Scientist: The target is a phospholipase D from Pseudomonadota, possibly just one domain of it, and the binder is a nanobody of 112 residues.

Target sequence: MLKAICTARHSVHLSAYSFTSPAIVQALIDAHRRSVDVAVVADRKSNLVEDRSGKGRIALDLLSGAGVGVRTIDVYPIHHDKFMVIDGESVETGSFNFTTSAARYNSENAVVMWHVPMVAQAYQQHWQSRFNQGRPWSGQASN

Starting nanobody: EVQLVESGGGLVQAGGSLRLSCVASGIDVEKNILAWYRQPPGNERDWVATILQEVIRYADSVKGRFTVSRDNAKNTLYLQMNSLEPEDTATYYCWDFNNDIWGQGTLVTVSS

Modelled complex:
């Protein structure tokens, strides 16, 4: 996950269910500082309502504060995506939520498909559809 | 082991100021996501502010009155609280997001 974000030269488009990993937050902000087009769509309910730790809100808030495009989506019962599209040509997908628990404790798997534009294009269209249905997140306590 | 120790709480009159400190060990305050929370008497913990490097976010209720800063050499996070109001009365906690570790808290009481 972190390696894919670090290699990005043009864009990182991320679709998430649970999004609480400090390492991923930092990597996305670093990519944004490199002038990479970074944007995230995440499940609203899981990160802003059900997450009693507050980590999901904090993570999205920091991204928004750094100037990363952040949206939350609530038009599906669960937005259960766990993927990113890199530079419109590479994809990482798998069972991982973007959380510390997924990285350290859970039995998870992921696939990175490097330089497969046709697959990446399909994922990009899916990402764009979900992002377009999302609401911009400004980091306010109430929306 | 990660430890966070808050200090600087006390009794202050409305309109006054206090500076809280959170001394960290086992982490680097420059690298981690850190936050201030507060728990008013008989209520749940409320988010106050978050810091990651130069990115700082504040709750609407404290914007313009509270300021977060760090001293990397002392590995310490600060919360400068100005224009204090009685509703700011709470136990204030430092939180390390990366490790999910809380300090023990420091009590701030603002009298009218």
């Amino acid at each position: 996950m972190l390696k894919a974000i670090c290699t990005a030269r043009h864009s990182v488009h991320l679709s998430a269910y649970s999004f609480t990993s400090p390492a991923i937050v930092q990597a996305l902000i670093d990519a944004h500082r490199r002038s990479v087009d970074v944007a995230v769509v995440a499940d609203r309910k899981s990160n802003l309502v059900e997450d009693r730790s507050g980590k999901g809100r904090i993570a999205l808030d920091l991204l928004s504060g750094a100037g990363v495009g952040v949206r939350t989506i609530d038009v599906y019962p669960i937005h259960h995506d766990k993927f990113m599209v890199i530079d419109g040509e590479s994809v990482e997908t798998g069972s991982f939520n973007f959380t510390t628990s997924a990285a350290r404790y859970n039995s998870e798997n992921a696939v990175v498909m490097w330089h497969v534009p046709m697959v990446a294009q399909a994922y990009q269209q899916h990402w764009q559809s979900r992002f377009n249905q999302g609401r911009p997140w400004s980091g306010q306590a109430s929306n | 082991e990660v430890q966070l120790v808050e200090s600087g709480g006390g009794l202050v009159q409305a309109g006054g100021s206090l500076r809280l400190s959170c001394v960290a060990s086992g982490i680097d305050v420059e690298k981690n996501i850190l936050a201030w929370y507060r728990q008013p008497p008989g209520n749940e913990r409320d988010w106050v502010a978050t810091i990651l490097q130069e990115v700082i976010r504040y709750a609407d209720s404290v914007k313009g009155r509270f300021t977060v800063s760090r001293d990397n050499a002392k590995n310490t996070l600060y919360l400068q609280m100005n224009s204090l109001e009685p509703e700011d009365t709470a136990t204030y906690y430092c939180w390390d997001f990366n490790n999910d570790i809380w300090g023990q808290g420091t009590l701030v009481t603002v009298s009218s």

Where is the site?

Colleague: Mainly on two helical stretches of the target, one including P22, Q26 and R33, the other K55, I58, L62 and G65, with loops alongside. The nanobody meets it with all three CDRs and some framework. Numbering runs sequentially along each chain, without an antibody scheme. Structures and binding changes alike come from a computer model of the interface, so none is measured.

Scientist: The first round is T50I, in CDR2. How does it fare?

Colleague: It is predicted to bind far more weakly than the start. Binder T50 rests against target I58 and L62, but with isoleucine the model finds no reliable way to seat the nanobody. A greasier side chain might seem to suit those neighbours, so perhaps space is tight or the hydroxyl matters. T50 stays.

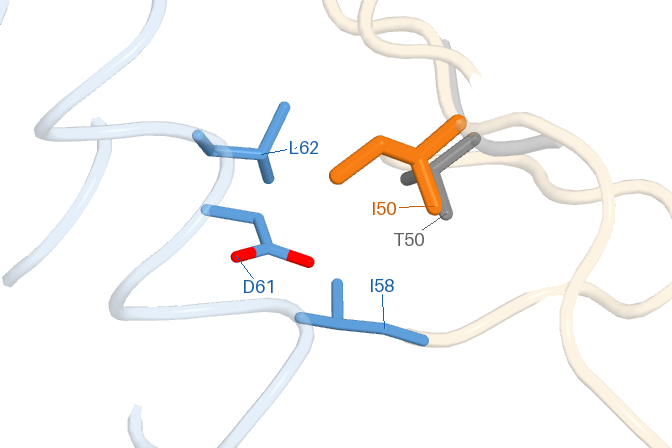
T50I beside target I58, D61 and L62, with the old side chain gray, the new one orange and target residues blue. In every panel, a dashed line is a polar contact in that particular model; the discussion ignores those that don't recur across predictions.

Scientist: And D100Y, in CDR3?

Colleague: Computed binding goes down sharply. Binder D100 only grazes target K55, yet the tyrosine variant has no dependable pose. Losing a negative charge near that lysine could be the cost, as could fitting in a large ring. The edit is dropped.

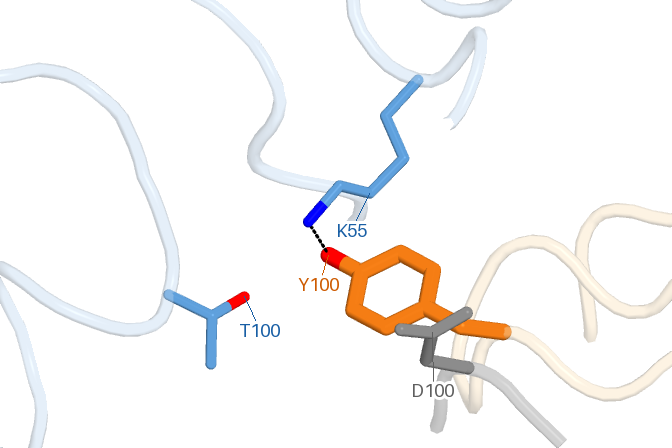
D100Y with target K55 and T100.

Scientist: What about F97D/D100W, both in CDR3?

Colleague: The pair is expected to reduce affinity greatly. Binder F97 lies against target T20, P22, K55 and I58, and afterwards the placement of the whole nanobody is uncertain. Putting a charge on a largely nonpolar patch is plausibly costly, but D100 is also replaced by a ring again, so the blame can't be divided.

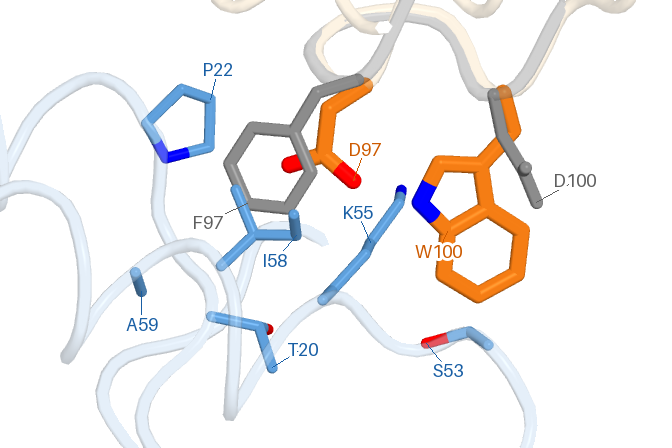
F97D/D100W laid onto the earlier design's pose, with target T20, P22, K55 and I58.

Scientist: Next is I33K/F97N, in CDR1 and CDR3.

Colleague: That is predicted to bind much more weakly, with no trustworthy pose. Binder I33 ordinarily covers target P22 and L62, and F97 shares P22. Both edits replace hydrophobic side chains with ones that prefer water, which probably undermines this packing, though either could be responsible. The start remains the best design so far.

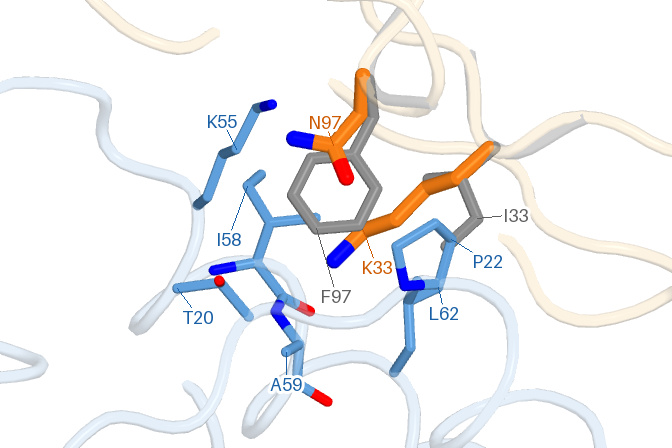
I33K/F97N laid onto the earlier design's pose, with target P22, K55, I58 and L62.

Scientist: How does V55I/F97L do, in CDR2 and CDR3?

Colleague: Computed binding goes up, and both edits are carried forward. Binder I55 touches target L62, G65 and A66 just as valine does, and its extra carbon may fill the room beside those last two small residues. Binder L97 holds only target I58, giving up T20, P22 and K55, while binder R57 loses target G65. The contacts alone don't explain the gain, and neither edit can take sole credit.

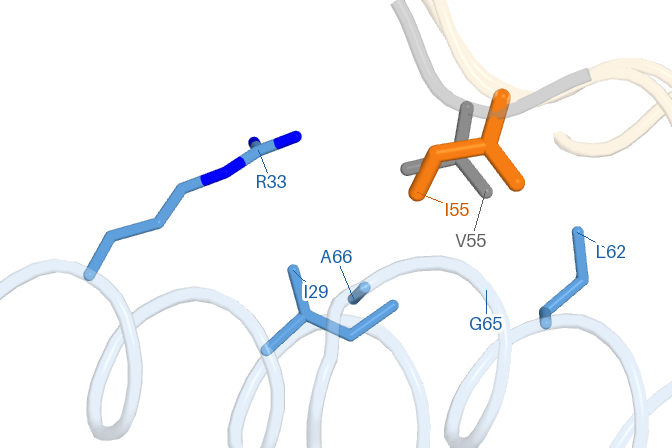
V55I with target L62, G65 and A66.

Scientist: Then W95F, in CDR3?

Colleague: It is expected to enhance affinity, making this the best design so far. Either ring at binder position 95 leans on target K55, and framework W47 now gains contact with the target's R57. The smaller ring may let the two surfaces settle together more easily.

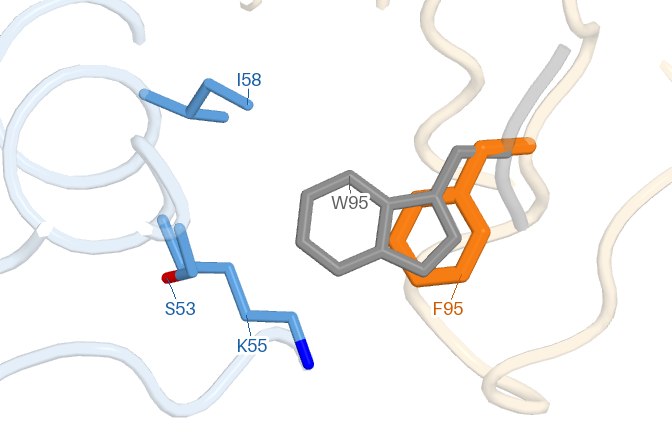
W95F with target S53, K55 and I58.

Scientist: What does E54D do in CDR2?

Colleague: The design is predicted to bind more weakly, so E54 stays. Aspartate keeps the salt bridge to target R33, but binder W47 loses the target's R57. Possibly the shorter acid has to pull the nanobody slightly out of position to reach its partner.

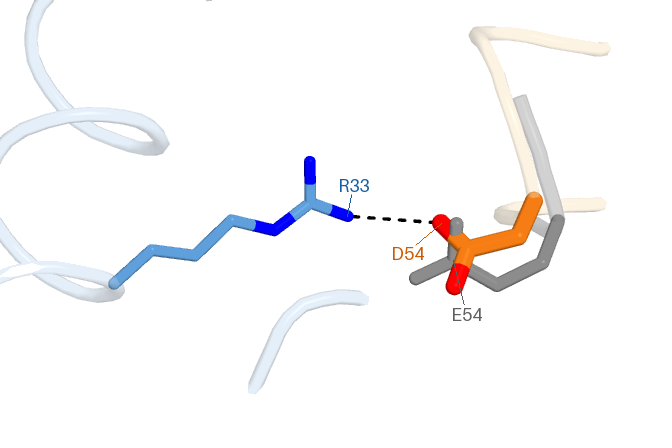
E54D with target R33.

Scientist: And F95S, back in CDR3?

Colleague: Computed binding is about the same, and F95 is retained. Phenylalanine touches target K55, whereas serine makes no consistent contact with the target. That packing therefore seems dispensable, which suggests the earlier gain here comes from shedding tryptophan's bulk.

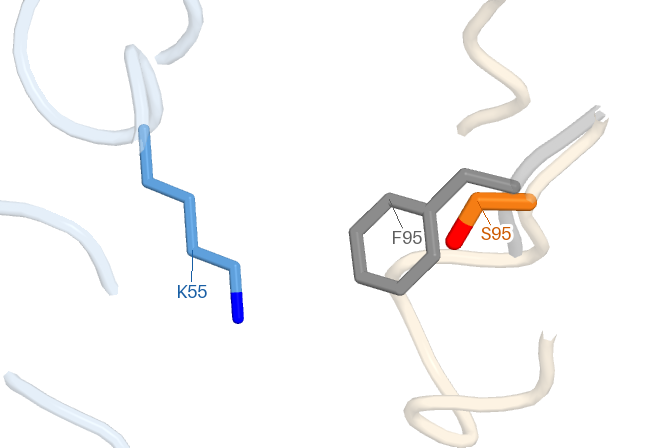
F95S with target K55.

Scientist: What happens with L52F, in CDR2?

Colleague: Affinity is expected to change little. Binder L52 sits on target Q26 and L62, and phenylalanine extends to I29 as well. Elsewhere, binder R57 gains a hydrogen bond to the backbone of target Q140 and binder L97 reaches target P22, but the backbone of binder K31 loses its hydrogen bond to target Q26. These shifts may cancel, and the edit isn't kept.

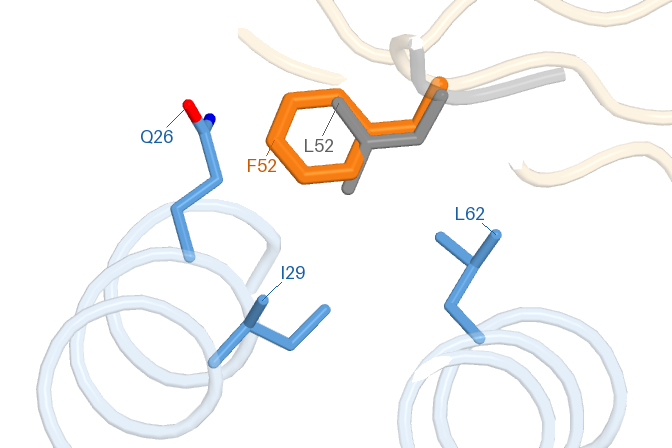
L52F with target Q26, I29 and L62.

Scientist: And L52Y at the same position?

Colleague: This one is predicted to bind more tightly and becomes the best design so far. Like phenylalanine, tyrosine adds target I29 to leucine's Q26 and L62, so reach alone can't be the reason. Its hydroxyl may suit the polar surroundings on that helix, though no specific hydrogen bond appears to account for it.

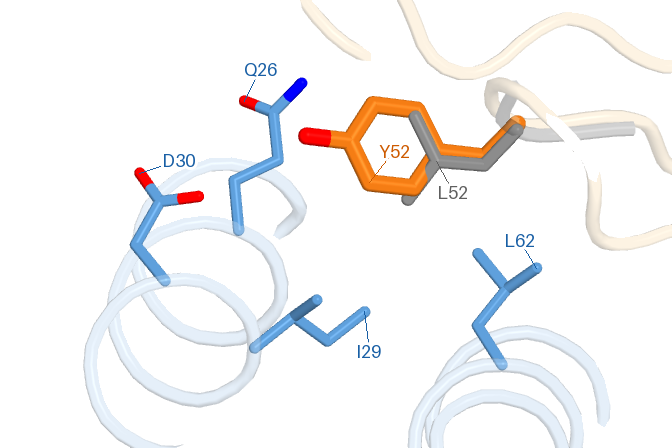
L52Y with target Q26, I29, D30 and L62.

Scientist: Now the binder's R57L, in CDR2.

Colleague: Computed binding goes down, so arginine stays. It lies against target D61, and leucine touches both D61 and L62. However, binder Y52 loses target L62, and binder W47 loses the target's R57. Leucine may disturb its neighbours' packing, and it also removes a positive charge beside an acid.

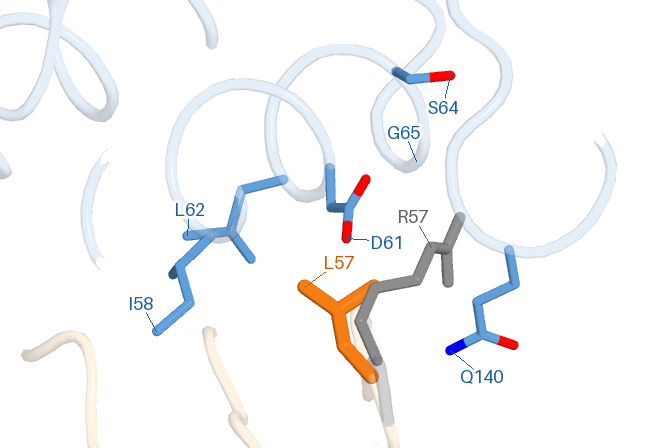
Binder R57L with target I58, D61, L62 and G65.

Scientist: What about Y52V/R57P, both in CDR2?

Colleague: A large drop in affinity is expected, and the pair is discarded. Binder Y52 spans target Q26, I29 and L62, and binder R57 meets target D61, but the variant can't be placed with any certainty. Valine has much less reach, and proline may distort the backbone as well as removing the charge. Their effects can't be separated.

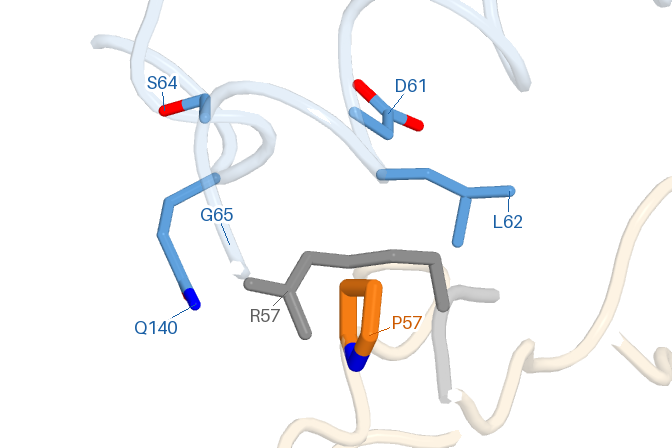
Binder R57P with target D61, L62, S64 and G65.

Scientist: How about reversing a CDR2 charge with E54R?

Colleague: It is predicted to bind about as tightly as the best design so far, which keeps E54. The salt bridge to target R33 disappears, and arginine finds no lasting partner. That bridge apparently contributes little overall, perhaps because water competes for both charges.

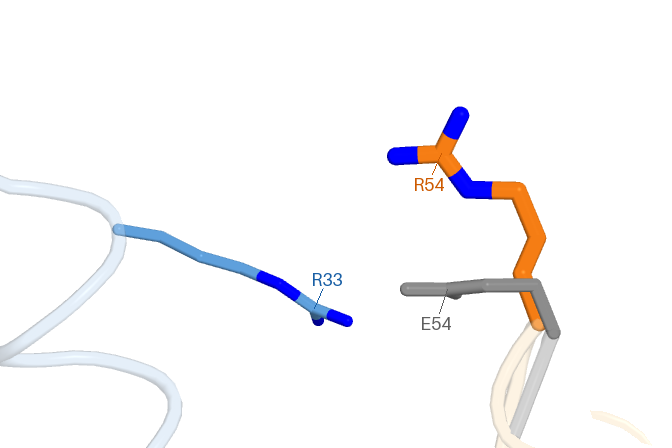
E54R with target R33.

Scientist: And A59Q, further along CDR2?

Colleague: Computed binding holds roughly level. Binder A59 just brushes target Q140, and the longer glutamine forms no stable contact. It probably points into solvent, and alanine stays.

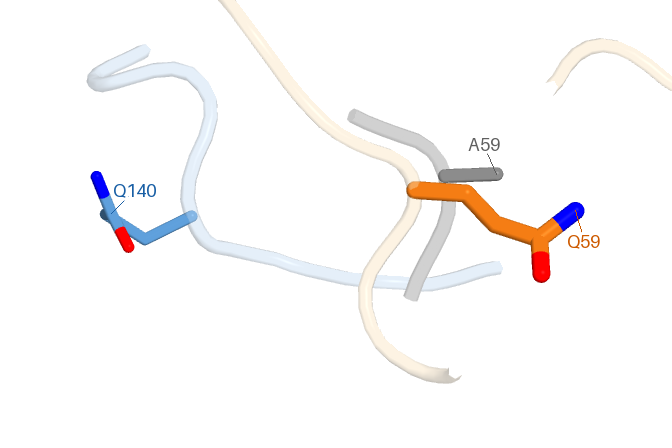
A59Q with target Q140.

Scientist: What does N32F do in CDR1?

Colleague: No appreciable change in affinity is expected, so it isn't adopted. Asparagine and phenylalanine both make only glancing contact with target Q26. A hydrophobic ring presumably offers little unless it has a surface to lie against.

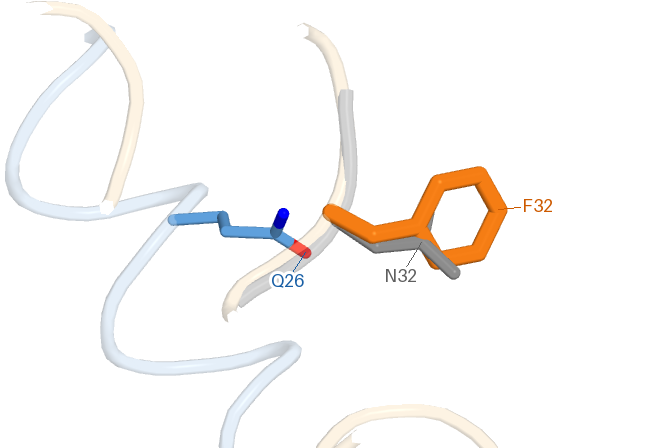
N32F with target Q26.

Scientist: And E54K, in CDR2?

Colleague: Computed binding again hardly moves, and E54 remains. Lysine gives up the salt bridge to target R33 without gaining a persistent contact, as arginine does. Of the replacements here, only aspartate lowers predicted affinity, so side-chain length may matter more than charge.

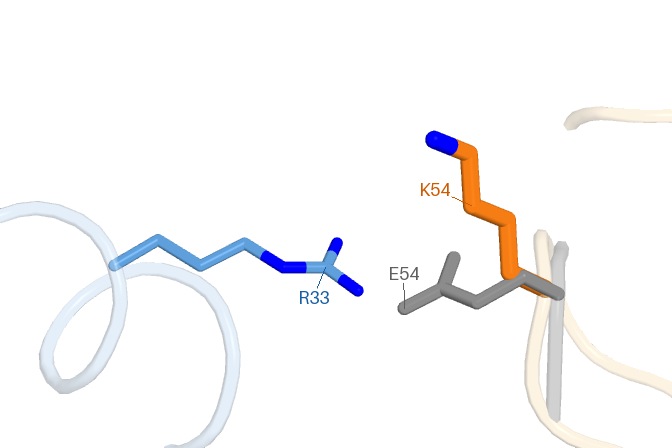
E54K with target R33.

Scientist: Which design comes out best overall?

Colleague: The one carrying L52Y/V55I/W95F/F97L. It is predicted to bind far more tightly than the start, and its modelled interface is confident.

Final nanobody: EVQLVESGGGLVQAGGSLRLSCVASGIDVEKNILAWYRQPPGNERDWVATIYQEIIRYADSVKGRFTVSRDNAKNTLYLQMNSLEPEDTATYYCFDLNNDIWGQGTLVTVSS

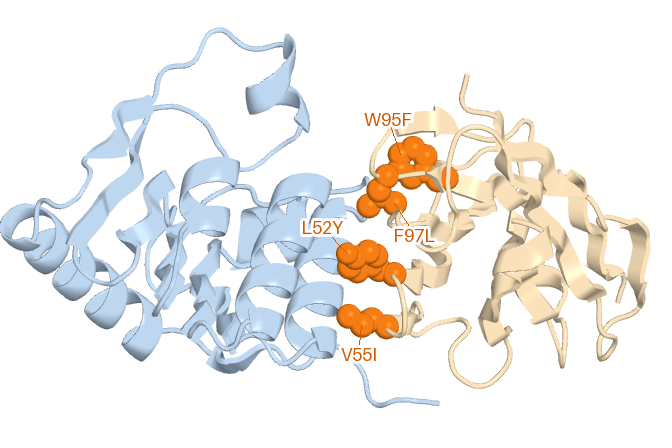
The whole final complex, with the target pale blue, the binder pale orange and side chains that differ from the start as orange spheres.

Scientist: So what does this target want from a binder?

Colleague: The predictions favor closely fitted packing over target P22, I58 and L62. Binder I33, W47, T50 and L97 cover that patch, and I55 continues onto target G65 and A66. They favor nonpolar side chains at binder 33, 55 and 97, though those positions are only changed in pairs, and threonine over isoleucine at 50. Binder 52 does best with tyrosine across target Q26, I29 and L62, while 95 prefers something smaller than tryptophan.

Around that core, they favor keeping binder R57 beside target D61, and binder D100, which forms a salt bridge with target K55 in the final model. Binder 54 tolerates long side chains of either charge, and the edits at 32 and 59 make little difference. The changes to avoid, by these predictions, are aspartate at 54, leucine at 57, large rings at 100, the Y52V/R57P pair, and combinations that put polar or charged side chains on the hydrophobic patch.